Designing a minibinder against a Bacteroides GCN5-related N-acetyltransferase

Target, a GCN5-related N-acetyltransferase from Bacteroides (possibly a single domain): MNIRDIKWVVKSFNELTSRELYKILHVRQEVFVLELQGYYQDIDYQDQKALHLLGFVKTELVAYTRIFPQNIIFSKSASFGRFLVVKEYRKEGVGHELMEQTFQVVEGLLEANAIEIEAQLYLKVFYEKYGFIMTGNSFINAGIPHIIMKKDL

Starting binder, a 91-residue minibinder: QRRRERVRLTEEEIEELLRAFFEIFKELLEEDDDDDDDIDLDELTLDDFPEFIFDEFGVLGSPHGFQYDDDSQPMTFHRRFLRKVQRRLAQ

The predicted pose of the binder on its target:
């Protein structure tokens, strides 16, 4: 199968079909709950406020993130979270494609001037390669250090 | 719902933590297999490490929340990494 044949779809919460929402929640549970072996409330009522970016290979959801318009998570900045690639498609450049698609959505669809994220500290250099810069704010959540990083668009 | 603790990290503290996380990641790769991921650990750098984490874990999302310490089942590589990060911070 040609893994480079990903179909990217962007929908608001209300535009998702029940089947699409089910697939999103299924892969988030698989990756963030079962694979991480972490017990937390992944479904957090923020999904209603986001655009959902889905990457399909045929009917299989293989890449996903949720994207928040400005003024939802951060004042004057868009944000994103729940960024995942399913295990079978890792190490093949899919995550880079997902990141570039995320930037296109923020710039083109949301017309936002910046993206802010709560980045796990161990990913700092990864985000810097995409033009994110640490803002100086940091915190610890569940024993993992985080920093707020911002990318100007 | 979340219990966040604001902290101020100096550049020196950030650098120290990043090196510690890098050493944790390398240690875990050695524990898993002698040929795991076809990675030459001698050539893996601090700058490359986060891309390997992303490639291995496939996530940039928020996996935070309650994680239980019960070892009733084998831990995944990702959870072992996060647990060692958590323990390093508790010191």

The site on the target included a largely nonpolar surface around Phe83, Leu121, Tyr122 and Phe126, bordered by Arg90, Lys91 and Lys129. It also took in the stretch from Phe32 to Tyr40 and a strand and turn from Ser138 to His146. The binder met it with three helices and extended loops.

All structures and changes in binding described here were computed, not measured. Each design was made from the best one so far, called the reference, and compared with it.

1. Pro50His and Phe57Asn changed the binder's second helix, where Pro50 had rested on target Phe126 and the backbone of Phe57 had hydrogen-bonded to target Arg90. The pair was predicted to impair binding and was dropped. Asn57 kept the backbone bond, and His50 reached target Val125 and the Tyr122 backbone, but binder Asp47 and Gly61 lost hydrogen bonds. The new contacts may have come at the expense of the surrounding fit.

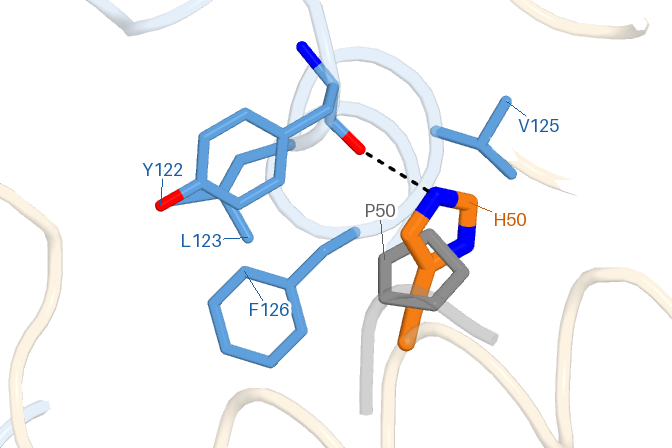
Pro50His near target Tyr122, Leu123, Val125 and Phe126, with the old side chain gray, the new one orange and target residues blue. Only one of the repeated predictions is pictured each time, with dashes for its possible hydrogen bonds; only those that persist from model to model count as bonds in the text.

2. His64Glu and His78Ser replaced two binder histidines. His64 had lain against target Gln120, Ile144 and His146, hydrogen-bonding to the last, and His78 had touched target Leu36. The result was a large predicted loss, and the reference stood. The complex could not be modelled reliably, so neither the new contacts nor the responsible mutation could be identified.

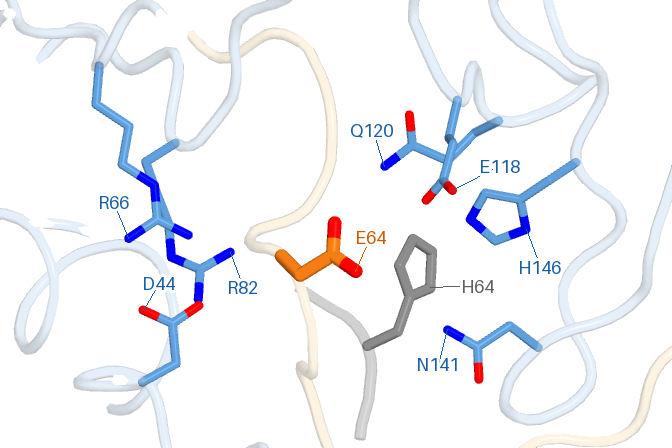
His64Glu, laid onto the earlier pose, near target Arg82, Glu118, Gln120, Asn141 and His146.

3. Gly61Asp was combined with His64Glu in the binder's central loop. Gly61 had offered a backbone hydrogen bond to target Gln120, beside the contacts of His64. This design was predicted to improve binding and became the reference. Asp61 formed a salt bridge with target Arg82 and lay against Phe32 and Gly81, while Glu64 only grazed the target. Charge pairing was a plausible reason, but the two mutations were not separated. Glu64 was evidently acceptable here, which cast suspicion on His78Ser in design 2.

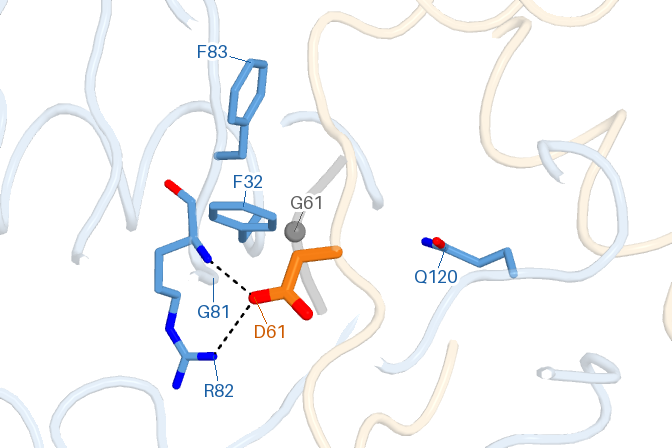
Gly61Asp with target Phe32, Gly81, Arg82, Phe83 and Gln120.

4. His78Val altered the third-helix residue that touched target Leu36. It was predicted to be damaging and was not kept. Val78 still met Leu36 and added target Glu35, so the contacts did not explain the loss. Valine's poor helix propensity may have contributed.

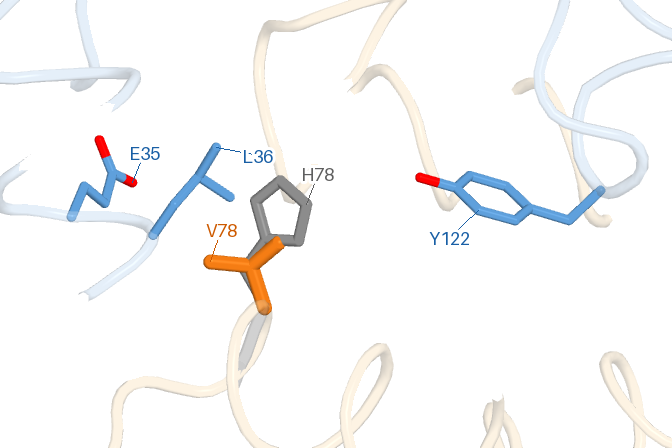
His78Val with target Glu35, Leu36 and Tyr122.

5. Asp55Glu lengthened a side chain resting on target Lys91, and Leu89Val shortened one resting on target Ile140 and Pro145. A predicted gain followed, and both mutations entered the reference. Glu55 hydrogen-bonded to target His96 and the Lys91 backbone, and binder Phe54 also reached His96. Val89 retained only Pro145. The longer reach of glutamate may have helped, although neither mutation was tried alone.

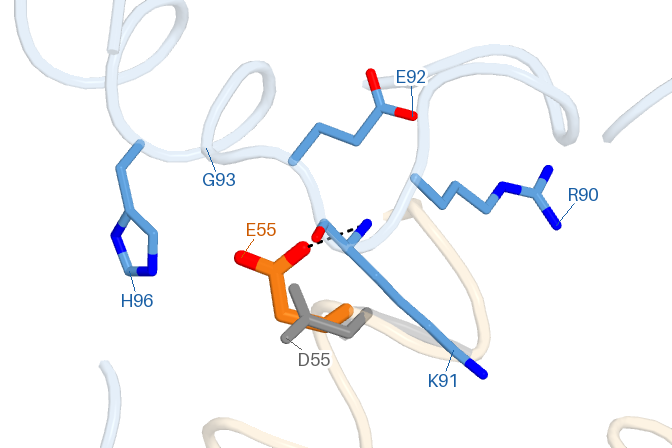
Asp55Glu with target Arg90, Lys91, Glu92, Gly93 and His96.

6. Asp47Glu and Thr76Leu changed two binder loop residues. The Asp47 backbone had hydrogen-bonded to target Lys129, and Thr76 to target Gln37 and the Glu35 backbone. The combination was predicted to impair binding and was discarded. Glu47 made only glancing contact, and Leu76, having no hydroxyl, gave up the bond to Glu35. Either lost polar contact could have mattered.

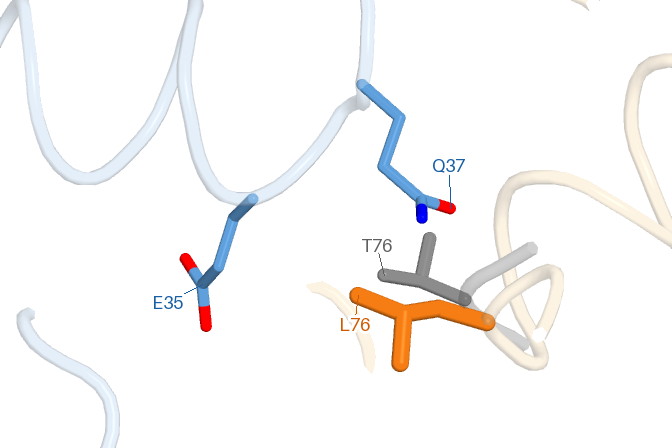
Thr76Leu with target Glu35 and Gln37.

7. Phe54Lys and Val59Phe were introduced together. Binder Phe54 had sat among target Phe83, Gly95, His96 and Phe126, and Val59 against target Phe32. The pair was predicted to be severely damaging, leaving the reference unchanged. Lys54 kept only Phe126, Phe59 moved to target Phe83, and binder Glu51 lost target His96. A charged chain was probably a poor substitute for a ring in this aromatic pocket, though the added bulk at 59 may also have hurt.

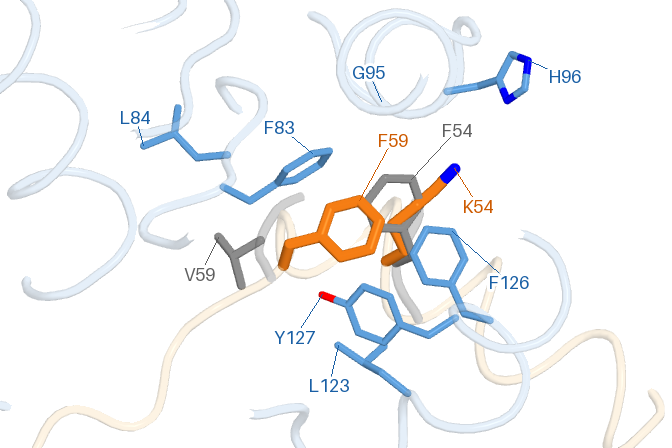
Val59Phe and Phe54Lys with target Phe83, Leu84, Gly95, His96, Leu123, Phe126 and Tyr127.

8. Ser62Ile replaced a binder serine that had touched target Gln120 and hydrogen-bonded to target Asn141 and His146. The mutation was predicted to be advantageous and was carried forward. Ile62 lay against target Gln120 and Ile144 and bonded to Asn141 through its backbone, while binder Asp61 lost its packing against target Arg82. Covering nonpolar surface apparently repaid the loss of the hydroxyl.

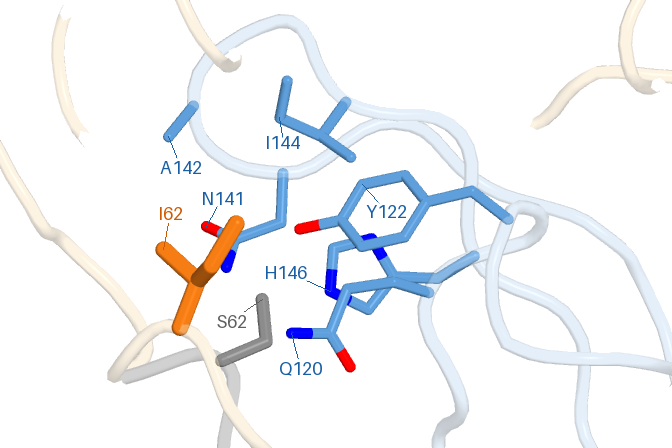
Ser62Ile with target Gln120, Tyr122, Asn141, Ile144 and His146.

9. Arg6Gln removed a charge near the binder's N-terminus, where Arg6 had only brushed target Ser138 and Phe139. Predicted binding was essentially unchanged, and the reference kept arginine. Gln6 was equally peripheral, suggesting that this side chain contributed little.

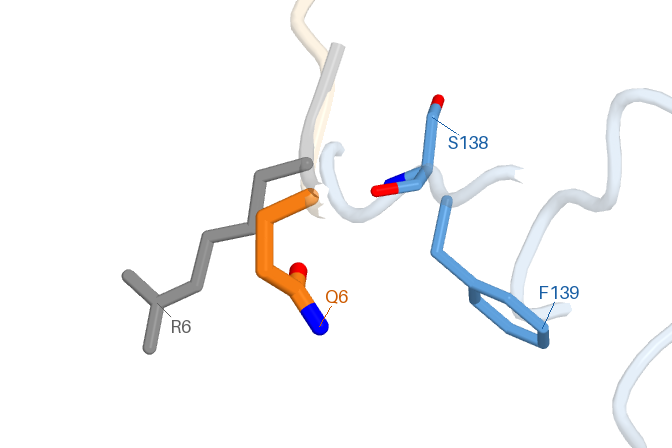
Arg6Gln with target Ser138 and Phe139.

10. Glu56Met and Val85Ala affected separate binder helices. Glu56 had formed a salt bridge with target Lys91, and Val85 had rested on target Ile144. Together they gave a large predicted loss and were set aside. No trustworthy arrangement of the complex emerged. Methionine could not replace the charge, nor alanine the bulk, but their shares of the loss remained unknown.

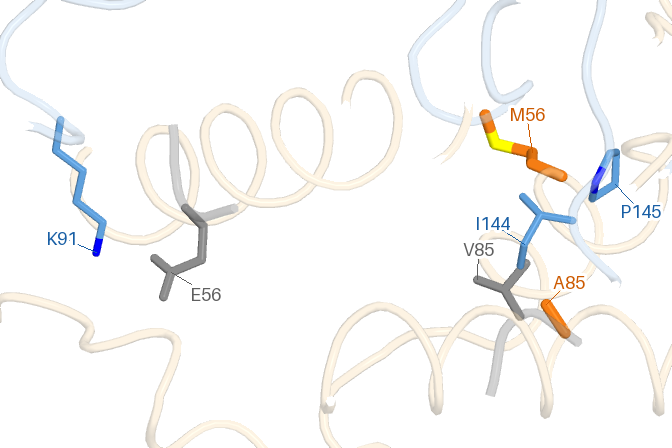
Glu56Met and Val85Ala, laid onto the earlier pose, with target Lys91, Ile144 and Pro145.

11. Asp61Pro came with Gln86Asn. Binder Asp61 had touched target Phe32 and Gly81 and hydrogen-bonded to the backbone of Arg82 and Phe83, while Gln86 had touched target Gly143. This design was predicted to impair binding and was not retained. Asn86 kept its contact, but Pro61 made little, and binder Val59 and Leu60 lost target Leu84 and Phe126, respectively. Proline's rigid backbone may have distorted the loop.

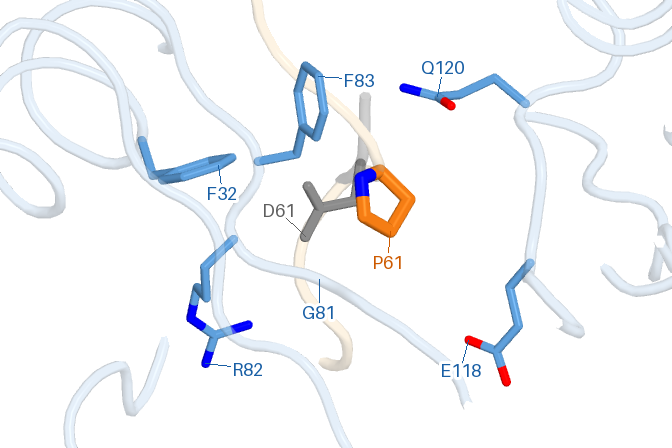
Asp61Pro with target Phe32, Gly81, Arg82, Phe83, Glu118 and Gln120.

12. Leu9Phe and Gln67Tyr put aromatic rings into binder loops. Leu9 had touched target Ser138, and Gln67 had lain on target Tyr39, pairing with its backbone. The outcome was a predicted loss, and neither was kept. Both positions retained their contacts, and Phe9 added target Pro145, but binder Pro63, Phe66 and Tyr68 each lost an interaction. The extra bulk may have displaced the central loop.

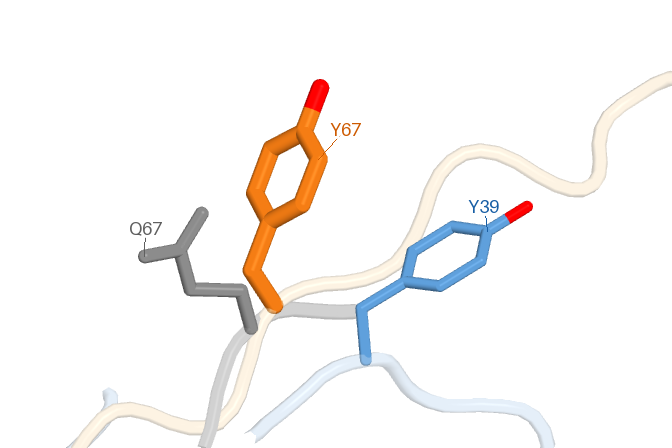
Gln67Tyr with target Tyr39.

13. Asp61Gly and Ile62Gly removed adjacent binder side chains, one bonded to the backbone of target Arg82 and Phe83, the other resting on target Gln120 and Ile144. The pair was predicted to be damaging, so the reference stayed. Both glycines scarcely met the target, and binder Phe66 lost target Leu36 and Gly38. Reduced packing and a more flexible loop were likely causes.

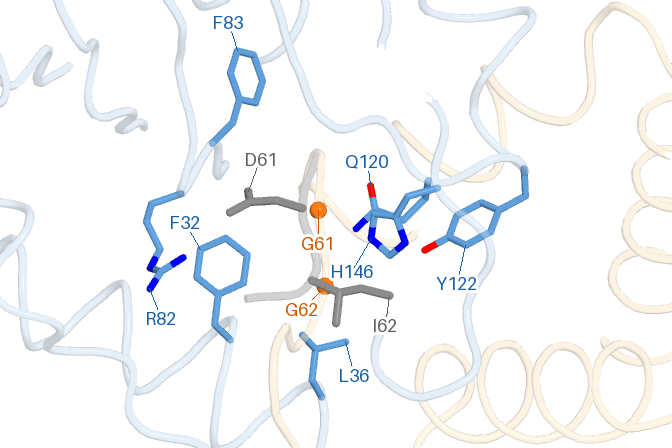
Asp61Gly and Ile62Gly with target Phe32, Leu36, Arg82, Phe83, Gln120 and His146.

14. Asp61Gly alone removed the same aspartate and its bonds to the target backbone. It was predicted to be tolerated, with no real change, and was not adopted. The Gly61 backbone hydrogen-bonded to target Gln120 instead. This pointed to Ile62Gly as the source of the loss in design 13. It also suggested that Asp61 was dispensable with Ile62 present, whatever its role in design 3.

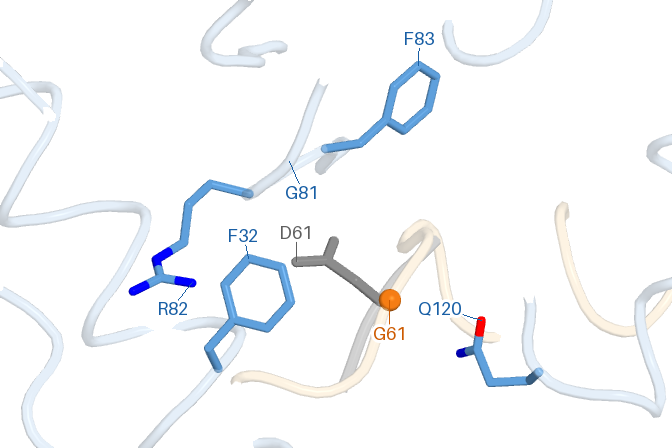
Asp61Gly with target Phe32, Gly81, Arg82, Phe83 and Gln120.

15. Val7Ile enlarged a binder residue that paired with the backbone of target Ser138 and lay along Ser138, Phe139 and Ile140. The change was predicted to be neutral, and valine remained. Ile7 reproduced these contacts, so either branched side chain seemed to suit the strand.

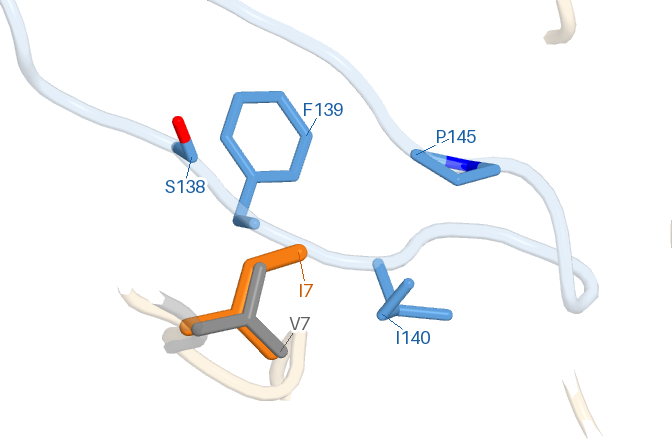
Val7Ile with target Ser138, Phe139, Ile140 and Pro145.

16. Glu64Leu replaced a binder glutamate that had only skimmed target Tyr40 and Asn141. It was predicted to impair binding and was dropped. Leu64 settled against target Asn141, Ala142 and Ile144, but binder Glu51 and Glu55 lost their hydrogen bonds to target His96. The local packing may have shifted the binder at a cost elsewhere.

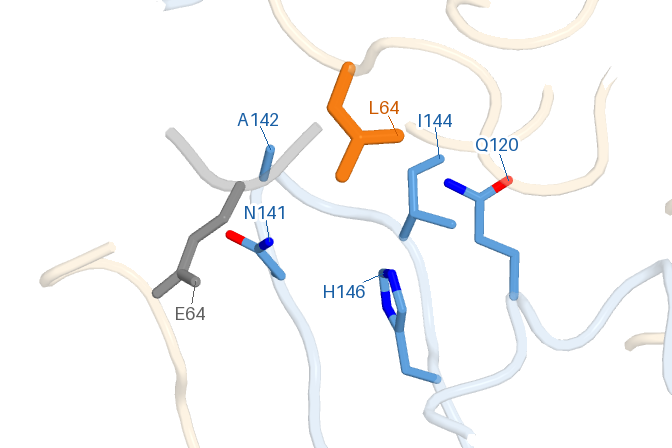
Glu64Leu, with the old binder laid onto the new pose, near target Gln120, Asn141, Ala142, Ile144 and His146.

17. Tyr68Met replaced a binder tyrosine that touched target Ala142 and hydrogen-bonded to its backbone. The mutation was predicted to be tolerated, without a gain, and the reference stood. Met68 made only slight contact, while binder Arg79 gained a bond to the target Gln37 backbone. The tyrosine's bond was apparently minor or was compensated.

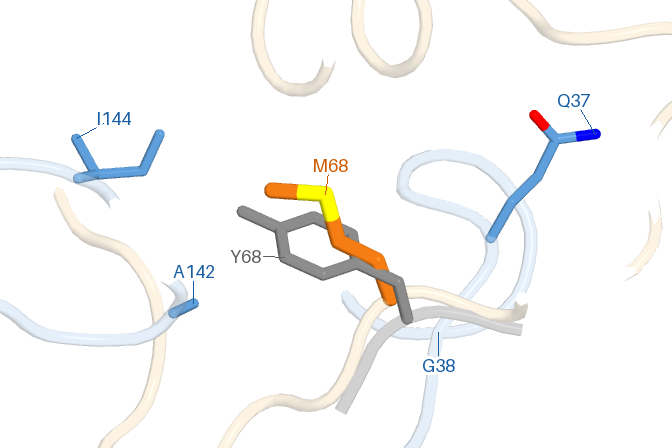
Tyr68Met with target Gln37, Gly38, Ala142 and Ile144.

Design 8 was the best overall, carrying Asp55Glu, Gly61Asp, Ser62Ile, His64Glu and Leu89Val. Its interface was modelled with confidence, and it showed a large predicted gain over the starting binder.

Final binder: QRRRERVRLTEEEIEELLRAFFEIFKELLEEDDDDDDDIDLDELTLDDFPEFIFEEFGVLDIPEGFQYDDDSQPMTFHRRFLRKVQRRVAQ

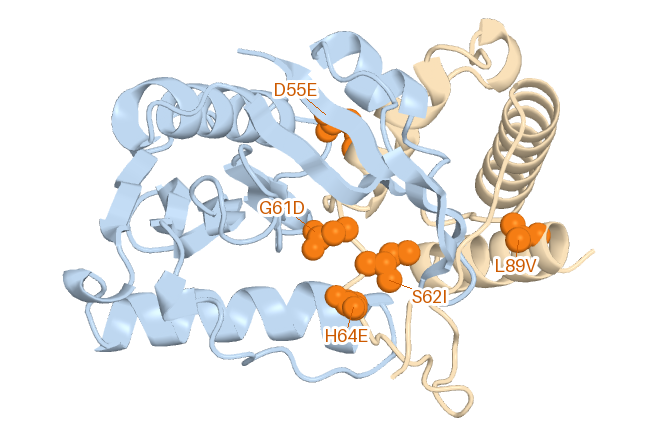
The final complex, with the target pale blue, the binder pale orange and side chains that differ from the start as orange spheres.

The predictions favored a nonpolar core with polar partners at its edge. Binder Phe54 and Leu60 covered target Phe83 and Phe126, and binder Ile62 and Val85 met target Ile144. The best-supported preference was a branched hydrophobic residue at 62, where isoleucine outperformed serine and glycine. Glutamates at binder positions 51, 55 and 56 suited target His96 and Lys91, and Thr76 supplied a hydroxyl to the target Glu35 backbone, although the evidence for these came from contacts and paired mutations. The first helix, which covered target Leu121, went untested.

The predictions also favored histidine over valine at binder position 78 and glutamate over leucine at 64. Positions 6, 7 and 68 accepted the substitutions tried, and 61 accepted aspartate or glycine beside Ile62. The combinations most disfavored were Phe54Lys with Val59Phe, Glu56Met with Val85Ala, and His64Glu with His78Ser, while proline at 61 remained suspect. Added local contacts were a poor guide to predicted binding when the rest of the interface gave way.